Q: Which surface of the target does this nanobody cover? The target is a DUF222 domain-containing protein from an Actinomycetota bacterium.

Target sequence: MTHEHEHETNHEDALAPAYVALDEAEVALADLEARCCKPERSPRMKALADTLADVRSGLGRVDDDHDAADQVYESLGDAGSQIGWLQVGCCAENRLPLYHTLLENLTLTQRTVKKATGGGH

Starting nanobody: QVQLVESGGGPVEAGGSLRLSCAASGRTSSIASFAWFRQAPGKEREFLSVLNVPLGTVSIADSVKGRFTMSRDPAKITVYLQMNGLKPEDTAVYYCAASQELSLEPRTSPDDYDDWGQGTQVTVSS

A model of the two together, with the target as the first chain:
Amino acid sequence: MTHEHEHETNHEDALAPAYVALDEAEVALADLEARCCKPERSPRMKALADTLADVRSGLGRVDDDHDAADQVYESLGDAGSQIGWLQVGCCAENRLPLYHTLLENLTLTQRTVKKATGGGH
Amino acid sequence: QVQLVESGGGPVEAGGSLRLSCAASGRTSSIASFAWFRQAPGKEREFLSVLNVPLGTVSIADSVKGRFTMSRDPAKITVYLQMNGLKPEDTAVYYCAASQELSLEPRTSPDDYDDWGQGTQVTVSS
């Protein structure tokens, strides 16, 4: 009569779409980086990559840390702002679909976390 | 978390112009959208415009398109609503709102927003 195993599987299954979406966002960012025509834009790409890593780390903690879902929400908002700054002065060919893919997948990540953790509002 | 303060309202004659400001403070780096709404006495809050922060795009309600524009100071967490050709029916309390929820689509419902300013009164006389 132990409930610990049942509790531990709840968030991991519900968060699977968030991990998939985050993988797709990382691929789109890597593709943008490969197309980058200006070296001064590398810090903005690294900042976004670091923020995505923070999101991934936070996803792994939502079962164990009651603040993790809020921290993931904050990091996703930061990523959204960083997309906005990354677009300024971007010269990459065919970049618009990649920015839309980034935002779409971060949106899906956020909605998945909200649904899985009950973190509406 | 996020505090929003509107300013720039007041009395104005029909045909006149006003520029409203909304200054954001607190956890502003995570704001995904800013919106303007208004509420006339006895009416529901009406969507006016929204800025999608990641995409930098602005959507404006058809009822005010051509007269109202929305912009953001790129260096600051301040958004503006420029209102031209004001009419008595524009009399309302004007609200700034913000959300952390990401979206590709314009978020036009008051229920989409978690953070609201106290509002600023605009009164348009004949």

A: It covers a mostly helical face, with an acidic patch at target E74 and D78, small and nonpolar residues around G80 and L103, and basic residues at R111 and K114. Numbering is sequential along each chain, with no antibody scheme. All structures and binding outcomes here are computed, not measured.

Q: The starting design is our template. What does the mutation S30N do in CDR1, where serine rests against target E74 and G77?

A: Predicted binding is about the same, so the template stays. N30 lies against target G77 and D78, with a backbone hydrogen bond to D78, and binder E101 gains a hydrogen bond to target Y73. These contacts bring no clear benefit here.

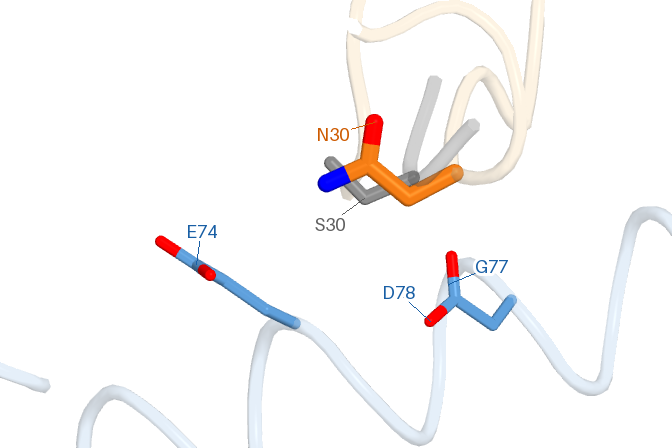
S30N, with the old side chain in gray, the new one in orange, and target E74, G77 and D78 in blue. Dashes in these pictures mark polar contacts in a single prediction; some don't hold up in repeat predictions, and the text doesn't count them.

Q: In CDR2, P54 touches target G80, I83 and L103 and has a backbone hydrogen bond to Q87. What about P54E?

A: It is predicted to weaken binding greatly. Glutamate keeps target G80 and L103 but loses I83 and Q87, and binder S29 loses its hydrogen bonds to target D78 and S81. Proline's compact, rigid ring probably suits this largely nonpolar spot better than a flexible, charged chain.

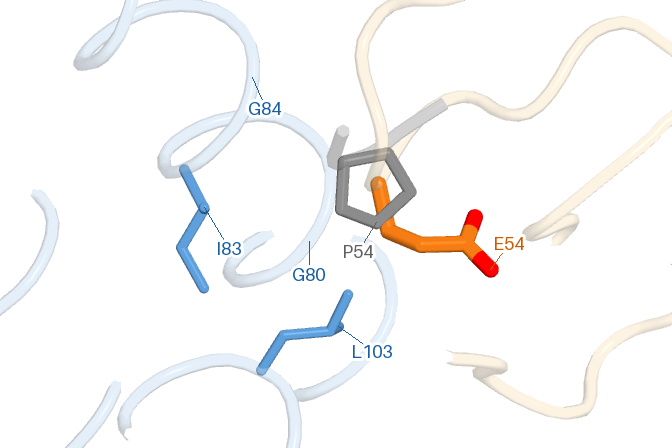
P54E beside target G80, I83, G84 and L103.

Q: Binder S103, in CDR3, only grazes target L103, T107 and R111. How does S103Y fare?

A: This design is less likely to bind, by the model. Tyrosine makes the same marginal contacts, and binder D114 loses its hydrogen bond to target H121. The ring seems to add bulk without finding a surface to rest on.

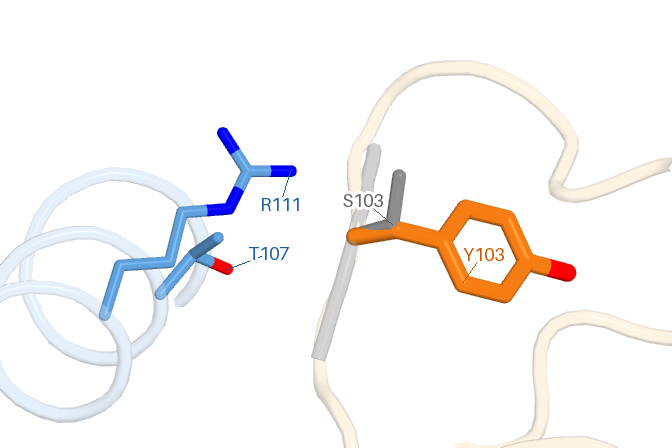
S103Y beside target T107 and R111.

Q: E101 in CDR3 forms a salt bridge with target K114. What if E101K reverses the charge?

A: The prediction hardly moves, and the template is unchanged. The new lysine sits near the like charge of target K114, and binder D114 loses its hydrogen bond to target H121. The salt bridge may contribute little, as is common for pairs exposed to water.

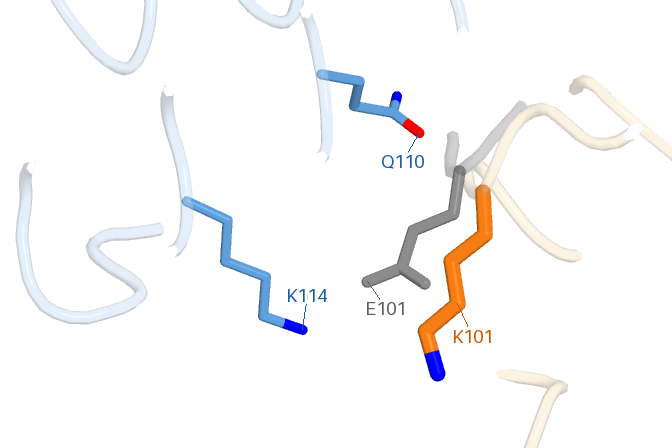
E101K beside target Q110 and K114.

Q: And S103D, at the serine that skims target L103, T107 and R111?

A: Binding is predicted to stay much as it is, so serine remains. Aspartate forms a salt bridge with target R111, but the attraction may only repay the cost of stripping water from the charges.

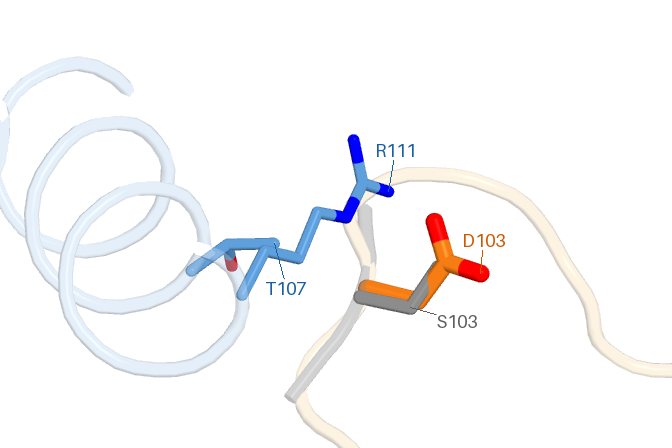
S103D with target T107 and R111.

Q: Binder L104, in CDR3, leans on target L103 and E104. What does L104H do?

A: The design is predicted to bind more weakly. Histidine touches the same residues, so the difference probably lies in chemistry: a polar ring is a poorer partner than leucine for the target's nonpolar L103.

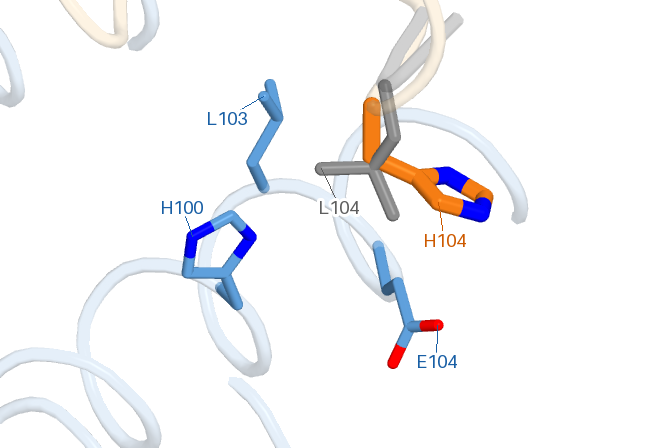
L104H beside target H100, L103 and E104.

Q: Q100 in CDR3 has a backbone hydrogen bond to target Q110. What happens with Q100Y?

A: The mutation is predicted to strengthen binding, and this design becomes the template. The backbone bond persists, while binder D114 loses its hydrogen bond to target H121. The contacts do not explain the gain.

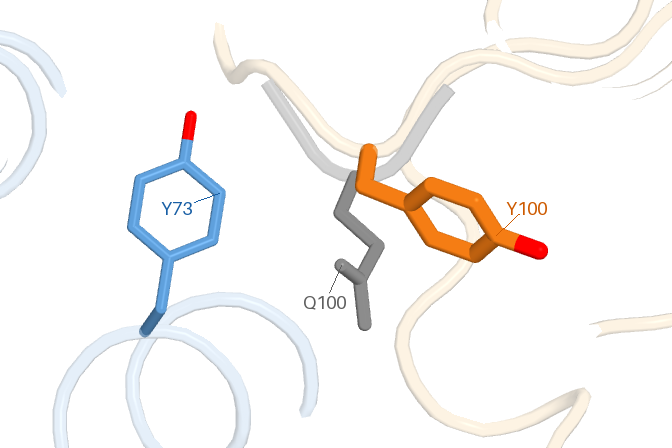
Q100Y with target Y73.

Q: On this template, binder S30 only brushes target E74 and G77. What does S30N do here?

A: The design is now predicted to bind more tightly, making Q100Y/S30N the template. N30 again meets target G77 and D78, with a backbone hydrogen bond to D78. Binder R27 also gains a salt bridge to target D78, while binder P54 loses a backbone hydrogen bond to target G84. The new bridge may be why the same mutation fares differently in this background.

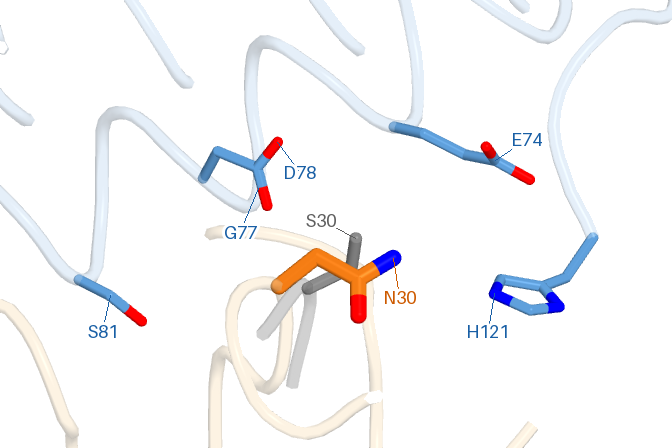
S30N among target E74, G77, D78, S81 and H121.

Q: What about Y100D, replacing the tyrosine that has the backbone bond to target Q110?

A: Predicted binding weakens. That bond survives and binder D114 regains its hydrogen bond to target H121, but binder R27 loses its bridge to target D78. Since glutamine, tyrosine and aspartate all keep the backbone bond, tyrosine may help indirectly, perhaps by positioning the loops.

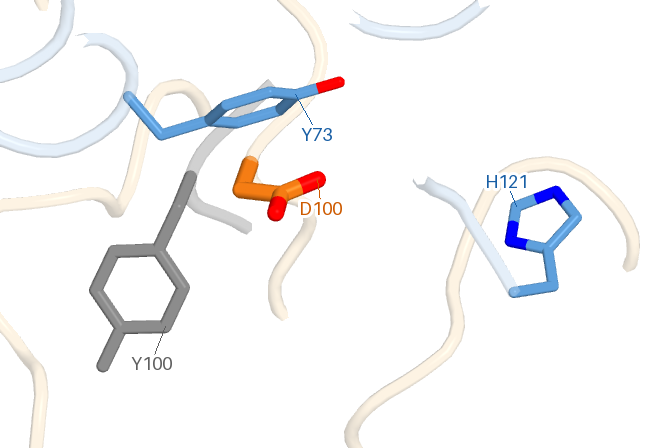
Y100D with target Y73 and H121.

Q: L55 in CDR2 contacts target L103. How does L55Q compare?

A: By the model, it is more likely to bind, and the template becomes Q100Y/S30N/L55Q. Glutamine still touches target L103, though binder L102 no longer does. No new contact accounts for the gain; a polar tip may simply suit a partly exposed position.

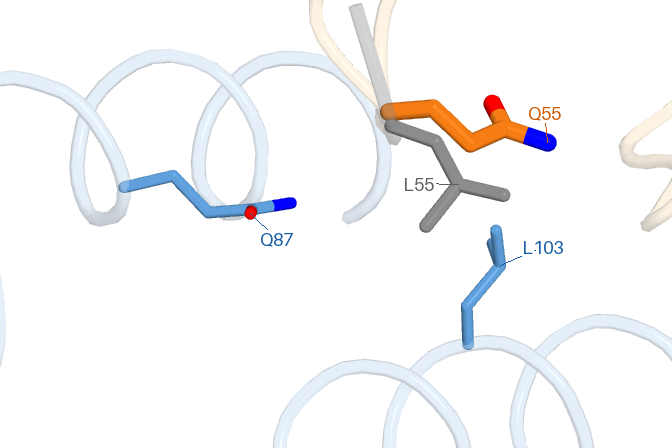
L55Q beside target Q87 and L103.

Q: L102 in CDR3 nestles among target L76, L106, T107 and Q110, with a backbone hydrogen bond to Q110. What does L102F do?

A: It is predicted to bind far more weakly. Phenylalanine keeps those contacts and adds target G80 and L103, while binder V53, R72 and I77 reach target W85. However, binder S29 and N30 lose their hydrogen bonds to target D78, and N30 leaves target G77. The larger ring probably shifts the nanobody at CDR1's expense.

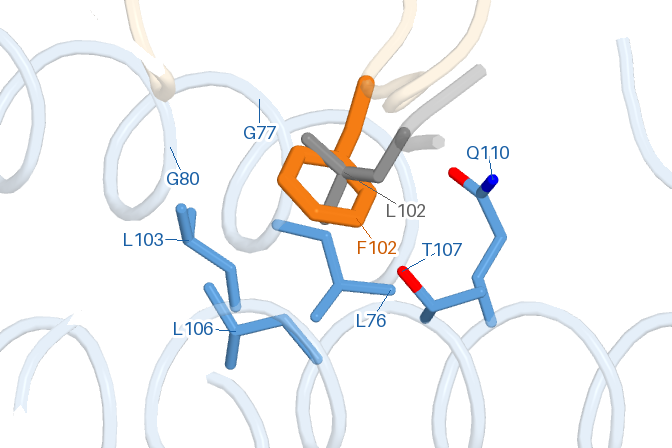
L102F among target L76, G77, G80, L103, L106, T107 and Q110.

Q: Binder N30 sits against target G77 and D78, with its backbone bond to D78. What about N30R?

A: The model makes this design less likely to bind. Arginine scarcely reaches either residue, and binder R27 loses its bridge to target D78, although binder L102 regains target L103. Even beside an acidic patch, fit seems to matter more here than a positive charge.

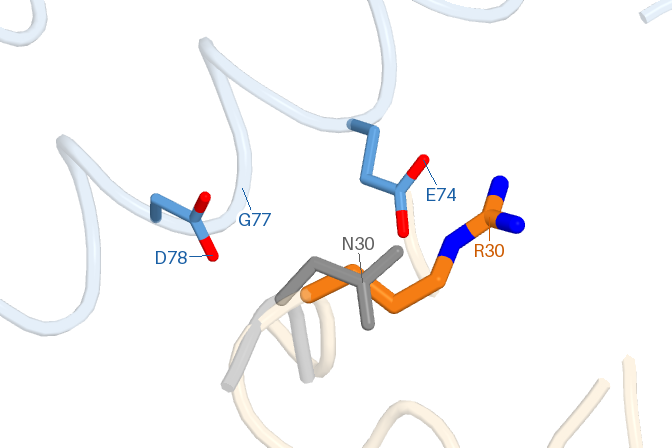
N30R beside target E74, G77 and D78.

Q: In the template, binder P54 touches target G80 and L103 and keeps its backbone bond to Q87. What does P54L do?

A: Predicted binding drops sharply. The model finds no reliable placement for the nanobody, so there are no contacts to interpret. With both glutamate and leucine faring badly, proline's shape and backbone restraint probably matter more than nonpolar character alone.

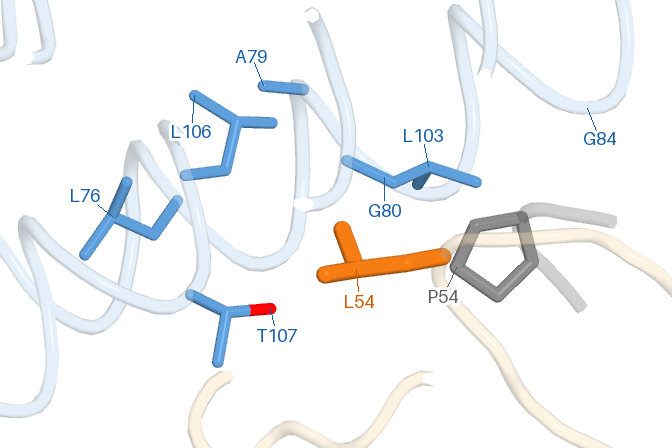
P54L with target L76, A79, G80, G84, L103, L106 and T107.

Q: V53 in CDR2 rests on target S81. How does V53D fare?

A: It is predicted to weaken binding. Aspartate makes only glancing contact with target S81 and G84, and binder S29 loses its backbone bond to S81, though binder L102 regains target L103. A charge without a partner is probably a poor trade for valine's packing.

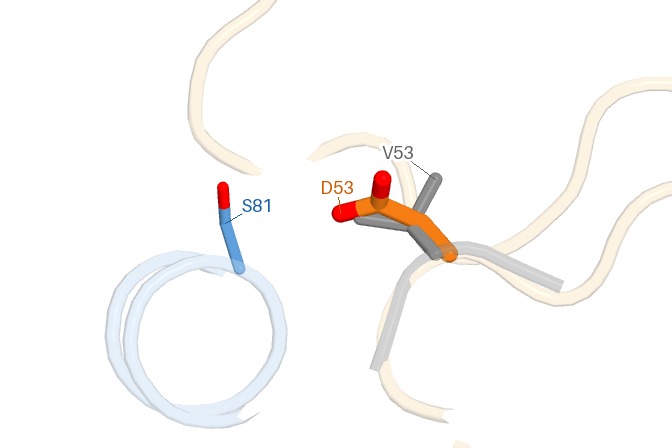
V53D beside target S81.

Q: What about L102K, at the leucine surrounded by target L76, L106, T107 and Q110?

A: This design is far less likely to bind, by the model. The nanobody adopts a different pose, where lysine forms a salt bridge with target D78 and keeps the backbone bond to Q110. The largely nonpolar pocket probably cannot accommodate a charge.

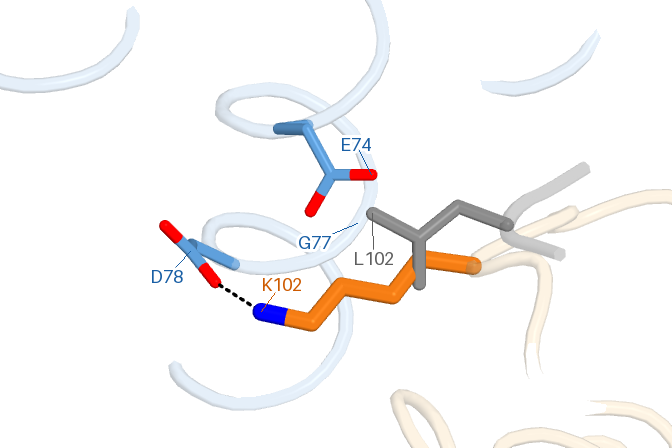
L102K, with the old binder laid onto the new pose, beside target E74, G77 and D78.

Q: Which design is best overall?

A: S30N/L55Q/Q100Y, which has a confidently modelled interface and is predicted to bind far more tightly than the starting nanobody.

Its sequence: QVQLVESGGGPVEAGGSLRLSCAASGRTSNIASFAWFRQAPGKEREFLSVLNVPQGTVSIADSVKGRFTMSRDPAKITVYLQMNGLKPEDTAVYYCAASYELSLEPRTSPDDYDDWGQGTQVTVSS

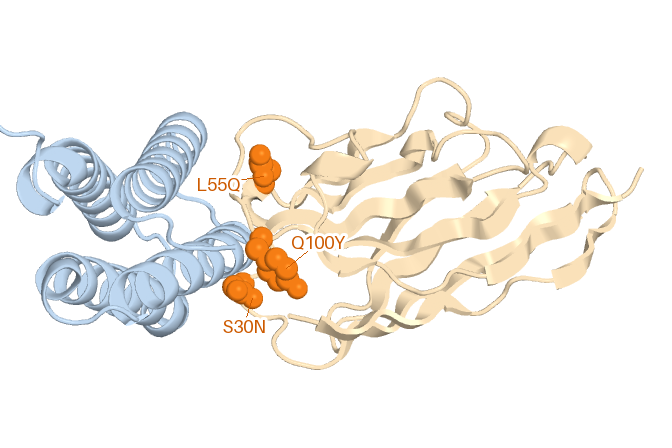
The final complex, with the target in pale blue, the binder in pale orange and the S30N/L55Q/Q100Y side chains as orange spheres.

Q: So what does this target want from a binder?

A: The predictions favor a close fit at the nonpolar center: leucine at binder position 102, against target L76, L106, T107 and Q110, and proline at 54, over target G80 and L103. Both larger and charged replacements are strongly disfavored there. Nearby on the binder, valine is preferred to aspartate at 53, and leucine to histidine at 104.

At the acidic patch, they favor binder R27 bridging to target E74 and D78, supported by the small polar S29 and N30. Asparagine's benefit appears only once the binder carries Y100. That tyrosine and binder Q55 are both favored, though their contacts do not show why.

The predictions argue against an aromatic ring at binder position 103, and give little reason to pursue salt bridges with target R111 or K114. They also disfavor extra packing that comes at the cost of CDR1's hydrogen bonds to target D78.